# Packing on Methionine, Bonding to Backbone: A Two-Helix Binder for a Rieske-Type Ferredoxin

The target is a Rieske-type ferredoxin from *Methanocella*, a member of a family whose 2Fe-2S cluster is held by two cysteines and two histidines. The binder is a minibinder of 69 residues whose two helices, helix 1 and helix 2, supply its contacts.

Target sequence: MVYTKVAKTADIQPGTIKGFVIDGKKIAVANVDGQFFSIEDSCPHQKQPLSQGMMMGNVVMCLYHGYRVDLTTGESLNTANERVKTYPAKVEGDDILIDV

Starting binder sequence: SLEEEIREARAFIARLKRAAEHRRRRLRENPDMPPEDRRETEELLRLFLREIRKTEARLRRLEEELARQ

Modelled complex:
């Protein structure tokens, strides 16, 4: 378990999502009403970055095929039993840290 | 900054417009599309058009604010 600082809390405003590359992994970090969640930044369908999609509350939707992922669980809302990998996230002071 | 917010809003609008145009093209080029797929495509198009309107309104407010500085 190794937490890596990826951003300051102010860098990711509520209702926004940003993409990062950490240890060769594409990771999206979202601010859902002041809480931070991180998921693999790749839509399973065509590997499009979820970080460039549309946020709707705790859900992000890929713009290319409308694939929807629950940001808090990584679960697909389109396909039963499908999920995107999630990474533990925490805040220490003003730092967002992710266990990749 | 206000300039960064404007750039980000414009980029998001551009992405939404490309996504909406893709759906319009799918509907036009696939008249025999299964009904469920047609309904989903039409729903996505409506969502993208709505988000474009919202973001364009926010962009106008940002541009007006910048012009007053």
């Amino acid at each position: 378990m190794v937490y890596t600082k990826v951003a300051k809390t102010a860098d990711i405003q509520p209702g926004t999502i940003k993409g990062f590359v950490i240890d060769g992994k594409k990771i999206a970090v979202a601010n859902v009403d002041g809480q931070f969640f991180s998921i693999e930044d790749s839509c399973p369908h065509q590997k499009q970055p979820l970080s460039q999609g549309m946020m709707m509350g705790n859900v992000v939707m890929c713009l290319y095929h409308g694939y929807r992922v629950d940001l808090t669980t990584g679960e697909s809302l389109n396909t039963a039993n499908e999920r995107v990998k999630t990474y533990p996230a925490k805040v220490e002071g003003d730092d967002i840290l992710i266990d990749v | 900054s206000l300039e960064e917010e404007i750039r980000e809003a414009r980029a998001f609008i551009a992405r939404l417009k490309r996504a909406a145009e893709h759906r319009r093209r799918r509907l036009r080029e696939n008249p025999d599309m299964p009904p469920e797929d047609r309904r989903e495509t039409e729903e996505l198009l409506r969502l993208f058009l709505r988000e474009i309107r919202k973001t364009e309104a926010r962009l106008r407010r940002l541009e007006e604010e910048l012009a007053r500085q």

The site poses a mixed chemical problem. The target's strands offer flexible, greasy side chains (Met54, Met55, Met56, Met61), and a neighboring loop adds Leu63. Around them lie polar features: Lys18, Asp11, Gln13, Gln52 and exposed backbone. A binder must cover the first group without leaving the second unsatisfied.

In the starting model, the binder's Phe12 and Glu51 pack on target Met54, Leu16 on Leu63, and Leu44 and Phe48 on Met61. Binder Arg15 and Arg23 hydrogen-bond to target backbone at Gln52 and at Leu63 and Tyr64. Structures and binding changes alike are computed by a model that scores predicted interfaces; nothing here has been measured, and whether any design really binds is unknown.

## Arg15→Asn / Leu44→Ala / Phe48→Leu

Arg15→Asn/Leu44→Ala/Phe48→Leu: a far worse binder, by prediction. The working design remains the starting one. There, helix 1's Arg15 holds target Gln52, while helix 2's Leu44 covers Met61 and Gly66 and Phe48 covers Met61 and Leu63. The model finds no reliable placement for the variant, so its new contacts cannot be read. Asparagine and alanine are both much smaller than the residues they replace, which may contribute, but the replacements are not separated.

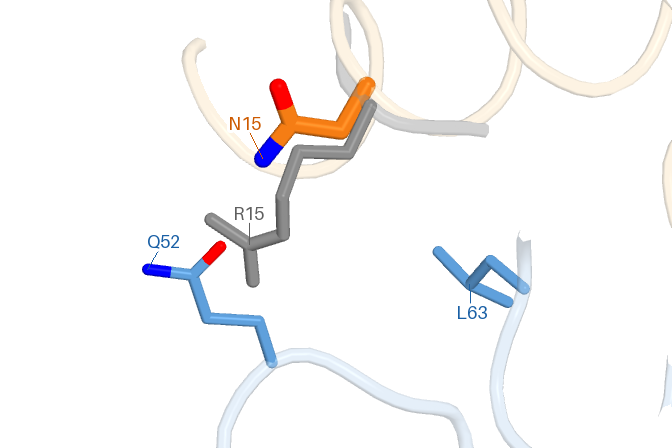
Close-up of Arg15→Asn laid onto the earlier design's pose, with target residues Gln52 and Leu63; the old side chain is gray, the new one orange and the target blue. Dashes in these pictures mark polar contacts in a single prediction; only those that persist from model to model count as bonds in the text.

## Glu5→His / Leu44→Phe / Phe48→Leu

Consequence of Glu5→His/Leu44→Phe/Phe48→Leu: greatly strengthened predicted binding. This variant becomes the working design. On helix 1, Glu5 had no steady target contact; His5 packs on target Asp11 and Gln13 and hydrogen-bonds to Gln13 and to the backbone of Ala10. On helix 2, Phe44 keeps Met61 and Gly66 and adds Met54 and Leu63. Leu48 gives up Met61 and Leu63 for Met54, and the unchanged Leu47 now packs on Met56. The larger aromatic ring at 44 plausibly covers more of the greasy surface, though the gain belongs to the set.

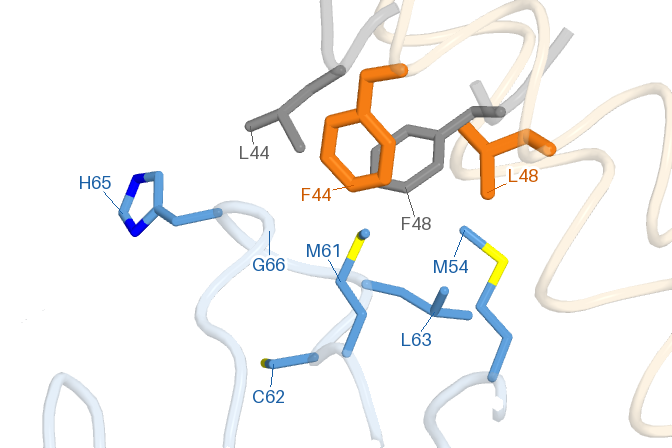
Close-up of Leu44→Phe and Phe48→Leu, with target residues Met54, Met61, Cys62, Leu63, His65 and Gly66.

## Ser1→Gly / Glu8→Asp / Phe12→Tyr

Here's the takeaway for Ser1→Gly/Glu8→Asp/Phe12→Tyr: predicted binding improves. The variant is carried forward. Residue 1, in a loop, has no steady target contact before or after. On helix 1, Asp8 keeps Glu8's salt bridge with target Lys18, as its matching negative charge allows. Tyr12 still packs on Met54, loses Gly53, and gains a hydrogen bond to the backbone of Met55. Elsewhere, Arg15 now also bonds to the Gln52 side chain and Leu16 reaches Met54, while Phe44 leaves Met54. Tyrosine's added hydroxyl is a likely contributor, but not an isolated one.

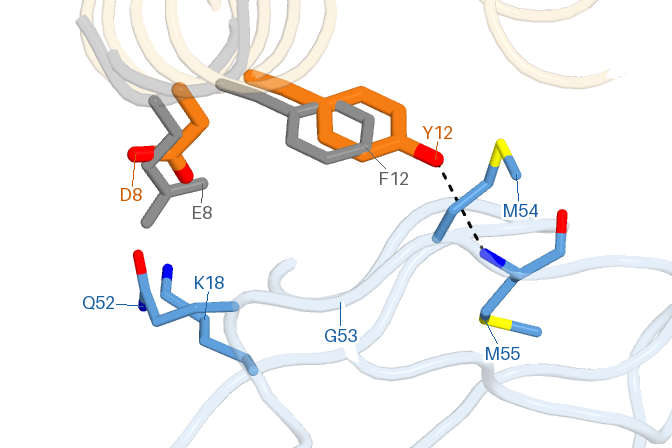
Close-up of Phe12→Tyr and Glu8→Asp, with target residues Lys18, Gln52, Gly53, Met54 and Met55.

## Leu16→Gly / Arg23→Phe / Leu48→Val

Following Leu16→Gly/Arg23→Phe/Leu48→Val, the modelled binder–target complex shows severely impaired binding. The working design is kept. In it, helix 1's Leu16 packs on target Met54 and Leu63, Arg23 hydrogen-bonds to the backbone of Leu63 and Tyr64, and helix 2's Leu48 packs on Met54. The variant has no dependable modelled position. Glycine has no side chain to pack, and phenylalanine's cannot hydrogen-bond, so either loss may matter.

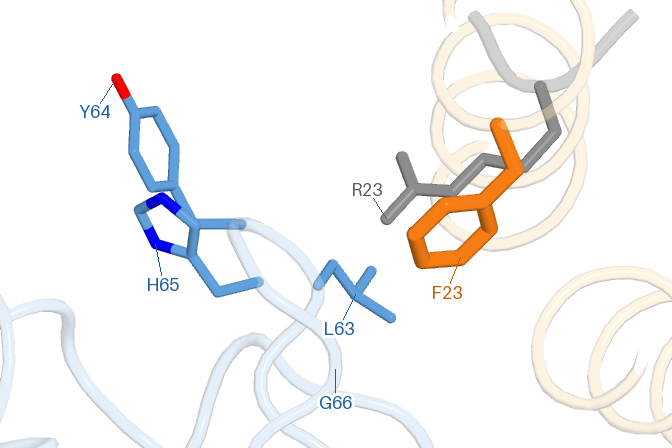
Close-up of Arg23→Phe, with target residues Leu63, Tyr64, His65 and Gly66.

## Asp8→Asn / Phe44→Leu / Leu47→Ala

Asp8→Asn/Phe44→Leu/Leu47→Ala: a worse binder, by prediction. The variant is set aside. Neutral Asn8 loses the salt bridge with target Lys18. On helix 2, Leu44 keeps Met61 but not Leu63 or Gly66, and small Ala47 trades Met56 for a faint touch on Met54. Two unedited residues also lose hydrogen bonds to target backbone: Tyr12 at Met55 and Arg23 at Tyr64. Lost charge and lost bulk both fit the decline, and their shares are unknown.

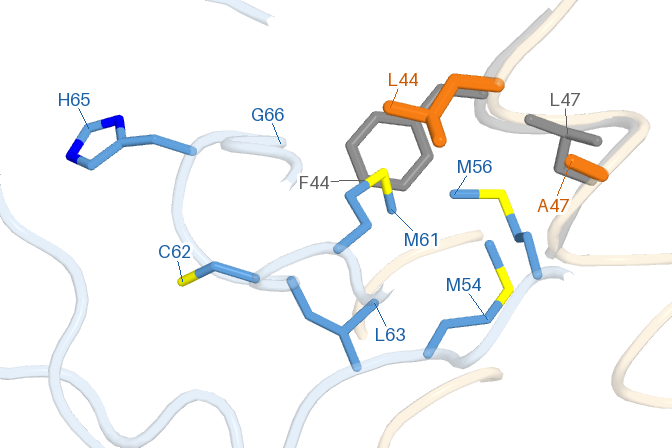
Close-up of Phe44→Leu and Leu47→Ala, with target residues Met54, Met56, Met61, Cys62, Leu63, His65 and Gly66.

## Tyr12→Phe / Phe44→Leu / Glu51→Arg

Consequence of Tyr12→Phe/Phe44→Leu/Glu51→Arg: much weakened predicted binding. The working design stands. Phe12 still packs on target Met54 but, lacking the hydroxyl, loses the bond to Met55's backbone. Leu44 again keeps only Met61. On helix 2, Arg51 retains Glu51's packing on Met54 and even gains a hydrogen bond to the backbone of Met55. Meanwhile the binder's Leu16 and Leu48 lose Met54, and Leu47 loses Met56. The new arginine bond evidently does not compensate for these losses.

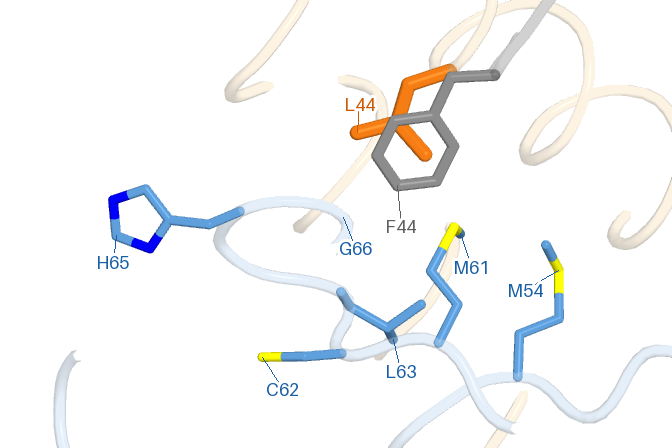
Close-up of Phe44→Leu, with target residues Met54, Met61, Cys62, Leu63, His65 and Gly66.

## Tyr12→Phe / Arg23→Gln / Leu47→Ile

Here's the takeaway for Tyr12→Phe/Arg23→Gln/Leu47→Ile: predicted binding deteriorates sharply. The working design is unchanged. Phe12 keeps Met54 without the backbone bond at Met55. Gln23, shorter than arginine and uncharged, only grazes target Leu63 and Tyr64, where Arg23 hydrogen-bonds to their backbone. Ile47 shifts from Met56 to Met54, and the unedited Leu16 and Leu48 lose Met54. The lost polar contacts are a plausible cause, shared among the replacements.

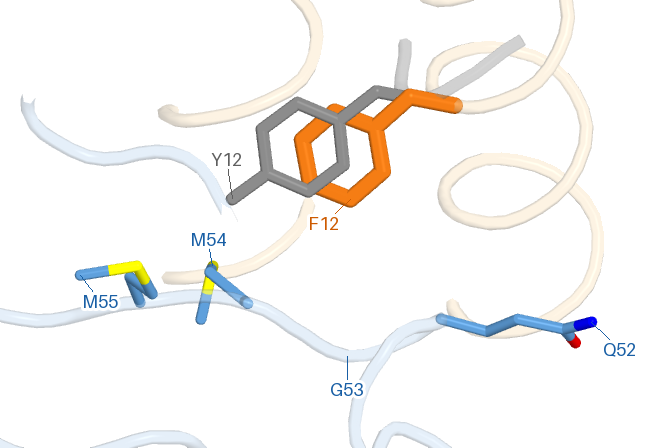
Close-up of Tyr12→Phe, with target residues Gln52, Gly53, Met54 and Met55.

## Leu48→Val

Following Leu48→Val, the binder–target complex shows improved predicted binding. The variant becomes the working design. Residue 48, on helix 2, packs on target Met54 before and after. Valine is smaller and may simply fit better, but the listed contacts do not explain the gain. Because this is a single replacement, the credit is its own.

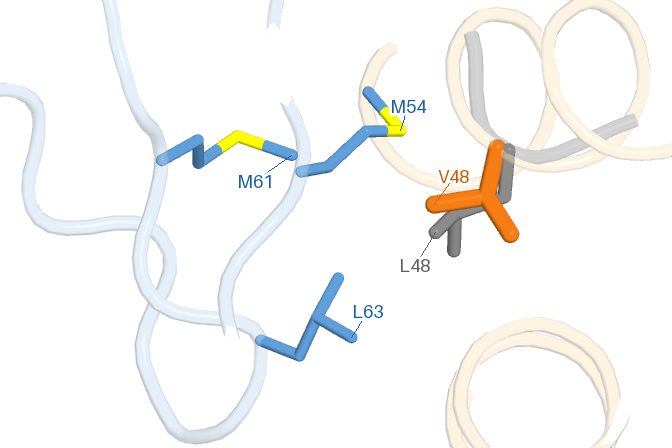
Close-up of Leu48→Val, with target residues Met54, Met61 and Leu63.

## Leu16→Ser

Leu16→Ser: a far worse binder, by prediction. The working design is retained. On helix 1, Leu16 packs on target Met54 and Leu63; Ser16 loses Met54 and merely brushes Leu63. Serine is small and polar, so it probably cannot replace leucine's greasy contact. Here the replacement acts alone, so the predicted loss is attributable to it.

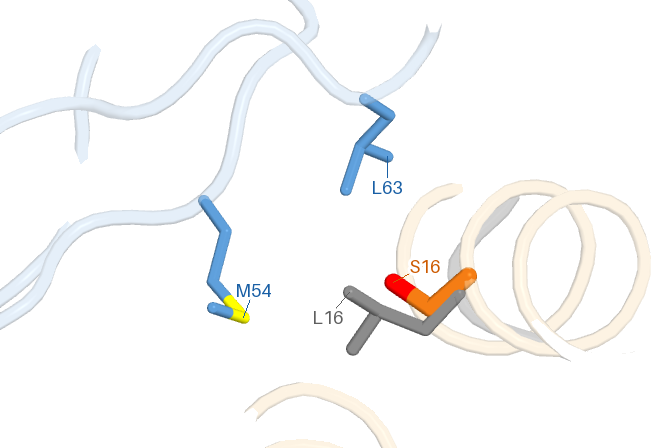
Close-up of Leu16→Ser, with target residues Met54 and Leu63.

## Arg15→Asn / Leu16→Phe / Glu51→Met

Consequence of Arg15→Asn/Leu16→Phe/Glu51→Met: much weakened predicted binding. The variant goes no further. Asn15 loses Arg15's packing and hydrogen bonds at target Gln52 and only skims Leu63. Phe16 keeps Met54 and Leu63 and adds Gly53, while Met51 still packs on Met54. Tyr12 moves off Met54, packing on Gln52 and bonding to the backbone of Ile17 and Ser51. Since positions 16 and 51 keep their packing, the loss at Gln52 is a reasonable suspect, not a proven one.

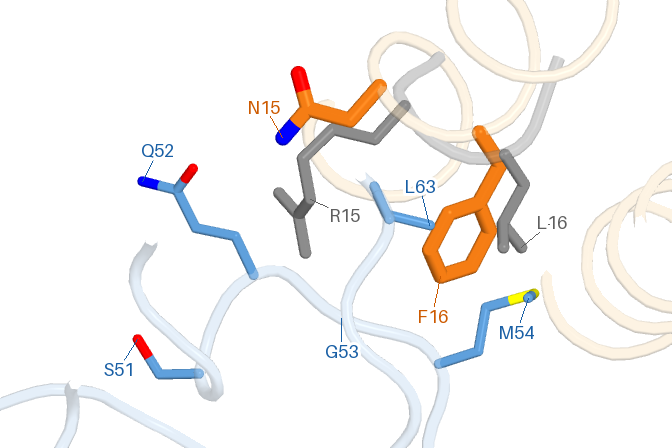
Close-up of Leu16→Phe and Arg15→Asn, with target residues Ser51, Gln52, Gly53, Met54 and Leu63.

## Tyr12→Phe / Arg15→Lys / Leu16→Lys

Here's the takeaway for Tyr12→Phe/Arg15→Lys/Leu16→Lys: predicted binding deteriorates greatly. The working design stays in place. These helix 1 neighbors together hold target Met54, the backbone of Met55, Gln52 and Leu63. With them replaced, the model cannot settle the complex, so no new contacts can be trusted. Lys16 would set a charge where leucine packs on greasy residues, a likely handicap, though not separable from the others.

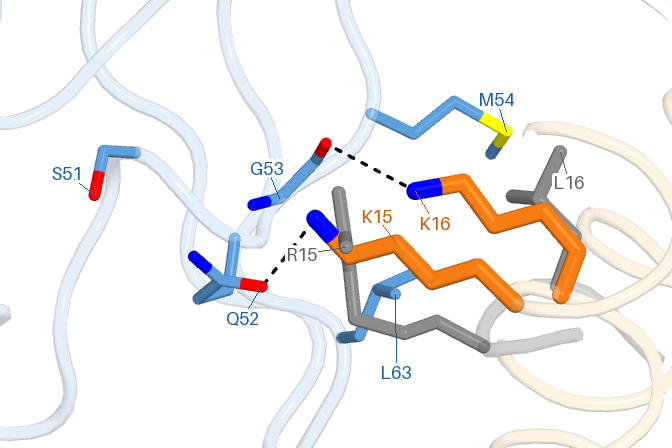
Close-up of Arg15→Lys and Leu16→Lys, with target residues Ser51, Gln52, Gly53, Met54 and Leu63.

## Arg15→Glu / Leu47→Phe / Glu51→Arg

Following Arg15→Glu/Leu47→Phe/Glu51→Arg, the binder–target complex shows severely impaired predicted binding. The working design holds its place. Before replacement, Arg15 grips target Gln52, Leu47 packs on Met56 and Glu51 on Met54. Afterward the predicted arrangement is too uncertain to interpret. Glu15 reverses arginine's charge, which may undo its role, but the contacts cannot show which replacement does the damage.

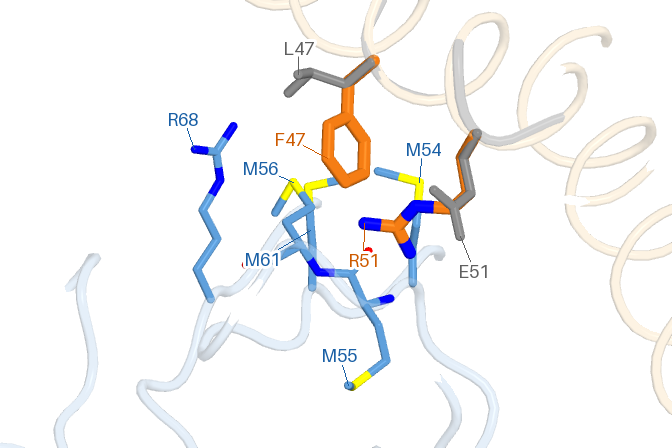
Close-up of Leu47→Phe and Glu51→Arg laid onto the earlier design's pose, with target residues Met54, Met55, Met56, Met61 and Arg68.

## Arg15→Asp / Phe44→Leu / Arg58→Tyr

Arg15→Asp/Phe44→Leu/Arg58→Tyr: a far worse binder, by prediction. It is not adopted. Arg15 anchors at target Gln52, Phe44 covers Met61, Leu63 and Gly66, and helix 2's Arg58 has only a marginal contact with Thr16. The variant yields no trustworthy pose. Asp15 is both shorter than arginine and oppositely charged, a plausible but unisolated cause.

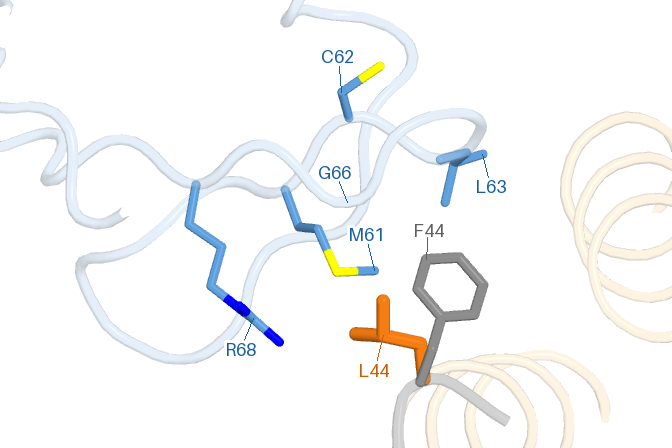
Close-up of Phe44→Leu, with target residues Met61, Cys62, Leu63, Gly66 and Arg68.

## Asp37→Glu

Consequence of Asp37→Glu: essentially preserved predicted binding. With nothing gained, the working design is kept. Residue 37, on helix 2, has no steady target contact in either form, and the negative charge is unchanged. A neutral result is what one would expect.

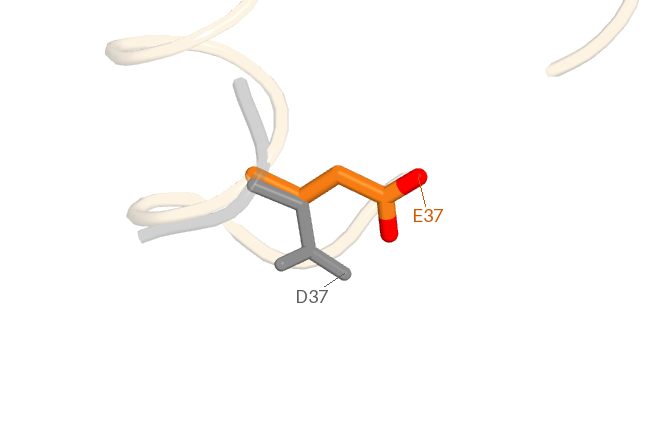
Close-up of Asp37→Glu, with no target residue near enough to be drawn.

## Phe44→Leu

Here's the takeaway for Phe44→Leu: predicted binding deteriorates. Phenylalanine stays in the working design. Leu44 keeps target Met61 but loses Leu63 and Gly66, and the binder's Arg23 loses its hydrogen bond to the backbone of Tyr64. The smaller, non-aromatic side chain probably covers too little. Seen earlier only in company, this replacement is now shown to be unfavorable by itself.

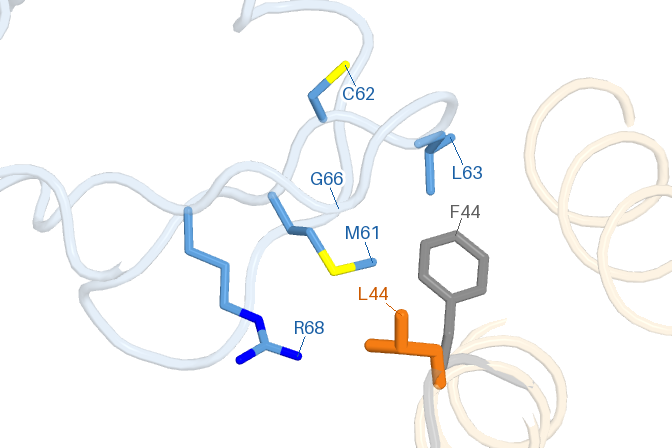
Close-up of Phe44→Leu, with target residues Met61, Cys62, Leu63, Gly66 and Arg68.

## Tyr12→Phe / Arg15→Lys / Leu47→Ile

Following Tyr12→Phe/Arg15→Lys/Leu47→Ile, the binder–target complex shows severely impaired predicted binding. The working design continues. Tyr12's contacts at target Met54 and Met55, Arg15's at Gln52 and Leu47's at Met56 are all put at risk, and the model offers no firm pose to show what survives. Lys15 keeps the positive charge, so charge alone is apparently not enough to rescue this combination.

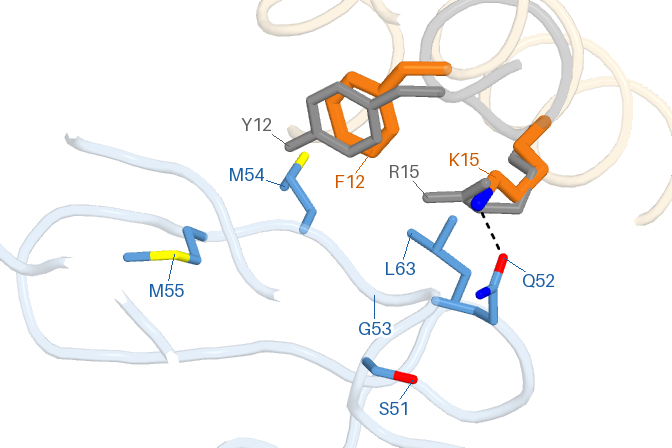
Close-up of Arg15→Lys and Tyr12→Phe, with target residues Ser51, Gln52, Gly53, Met54, Met55 and Leu63.

## Tyr12→Gln / Glu29→Asp / Val48→Ile

Tyr12→Gln/Glu29→Asp/Val48→Ile: a far worse binder, by prediction. The variant is dropped. Gln12 exchanges packing on target Met54 for hydrogen bonds to the backbone of Gln52 and Gly53. Residue 29, on helix 1, has no steady contact either way, and Ile48 still packs on Met54. Phe44 gains Met54 and His65, and Leu47 gains Met61, yet Arg15 loses its hydrogen bonds at Gln52 and His5 its bond to Gln13. Glutamine lacks tyrosine's aromatic ring, which may explain part of the loss.

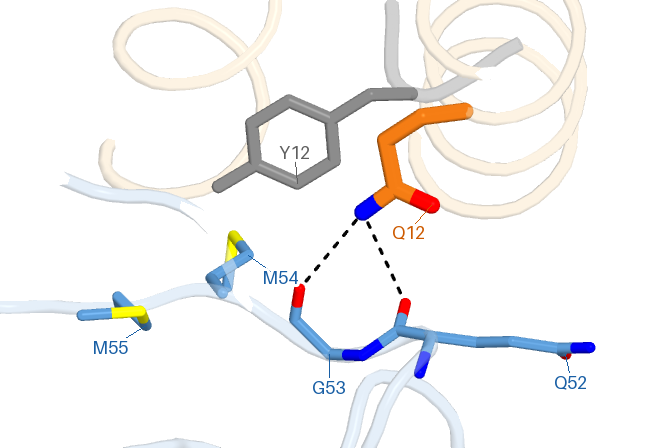
Close-up of Tyr12→Gln, with target residues Gln52, Gly53, Met54 and Met55.

## Arg15→Gln / Arg23→Ala / Val48→Leu

Consequence of Arg15→Gln/Arg23→Ala/Val48→Leu: much weakened predicted binding. The working design is untouched. Gln15 still packs on target Gln52 but without hydrogen bonds; Ala23 has no steady contact; Leu48 just grazes Leu63. The whole pose shifts: Phe44 picks up Tyr64 and His65, while His5 loses Asp11 and the backbone of Ala10. Removing two arginine charges and their hydrogen bonds probably hurts, but the shift blurs individual blame.

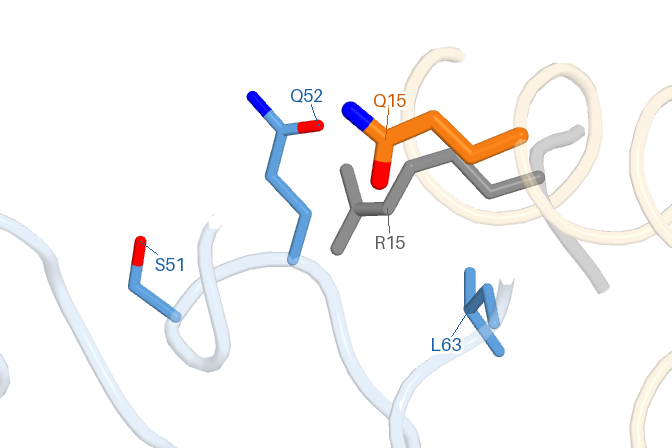
Close-up of Arg15→Gln, with target residues Ser51, Gln52 and Leu63.

## Val48→Pro

Here's the takeaway for Val48→Pro: predicted binding deteriorates severely. Valine remains. Pro48 scarcely meets target Met54, and Phe44 loses Leu63, although Leu47 gains Met61. Proline is poorly tolerated within helices, so a disturbed helix 2 is a likely reason. The replacement stands alone, and so does its predicted penalty.

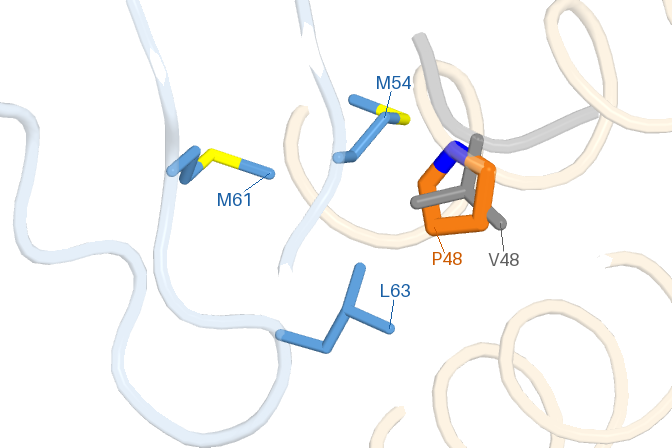
Close-up of Val48→Pro, with target residues Met54, Met61 and Leu63.

## The best design

The best design overall is the working design established by Leu48→Val. It differs from the start by Ser1→Gly, Glu5→His, Glu8→Asp, Phe12→Tyr, Leu44→Phe and Phe48→Val, and is predicted to bind far better.

Final binder sequence: GLEEHIRDARAYIARLKRAAEHRRRRLRENPDMPPEDRRETEEFLRLVLREIRKTEARLRRLEEELARQ

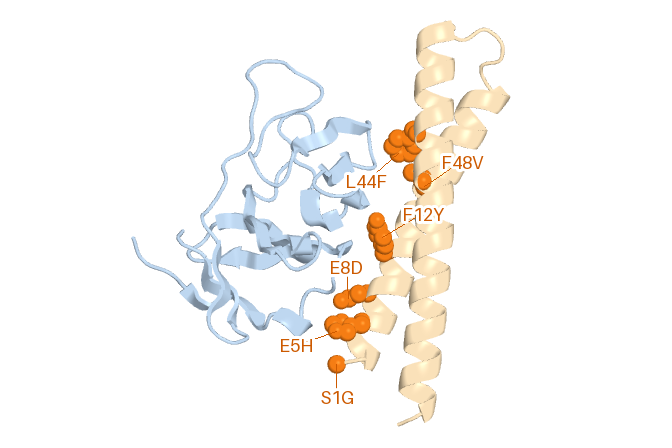
The whole final complex, with the target pale blue, the binder pale orange, and the side chains that differ from the start shown as orange spheres.

## What this target wants from a binder

The predictions favor a greasy center. At binder position 44, phenylalanine over target Met61, Leu63 and Gly66 is preferred to leucine, as the single replacement shows. At 16, leucine suits Met54 and Leu63, and serine alone is strongly disfavored; phenylalanine fared badly only in company, so its own effect is open. At 48, valine facing Met54 is preferred to leucine, and proline is to be avoided. Leu47 on Met56 also appears useful, though its replacements were never tested alone.

Around that center, the predictions favor specific polar partners. Tyr12 combines packing on Met54 with a hydrogen bond to Met55's backbone. Arg15 serves Gln52, and Arg23 serves the backbone of Leu63 and Tyr64. Every variant that replaced any of these three in the improved designs was predicted to be far worse, but always alongside other changes, so their individual weights remain uncertain. His5, near Ala10, Asp11 and Gln13, and an acidic residue at 8, facing Lys18, belong to favorable combinations and carry the same caution.

The general lesson is to fill the methionine-rich surface with well-sized greasy side chains, keep long or aromatic polar ones where they reach backbone, and avoid small, polar or helix-disrupting substitutes in the center. New contacts do not guarantee a gain: several variants acquired them and were still predicted to bind much less well.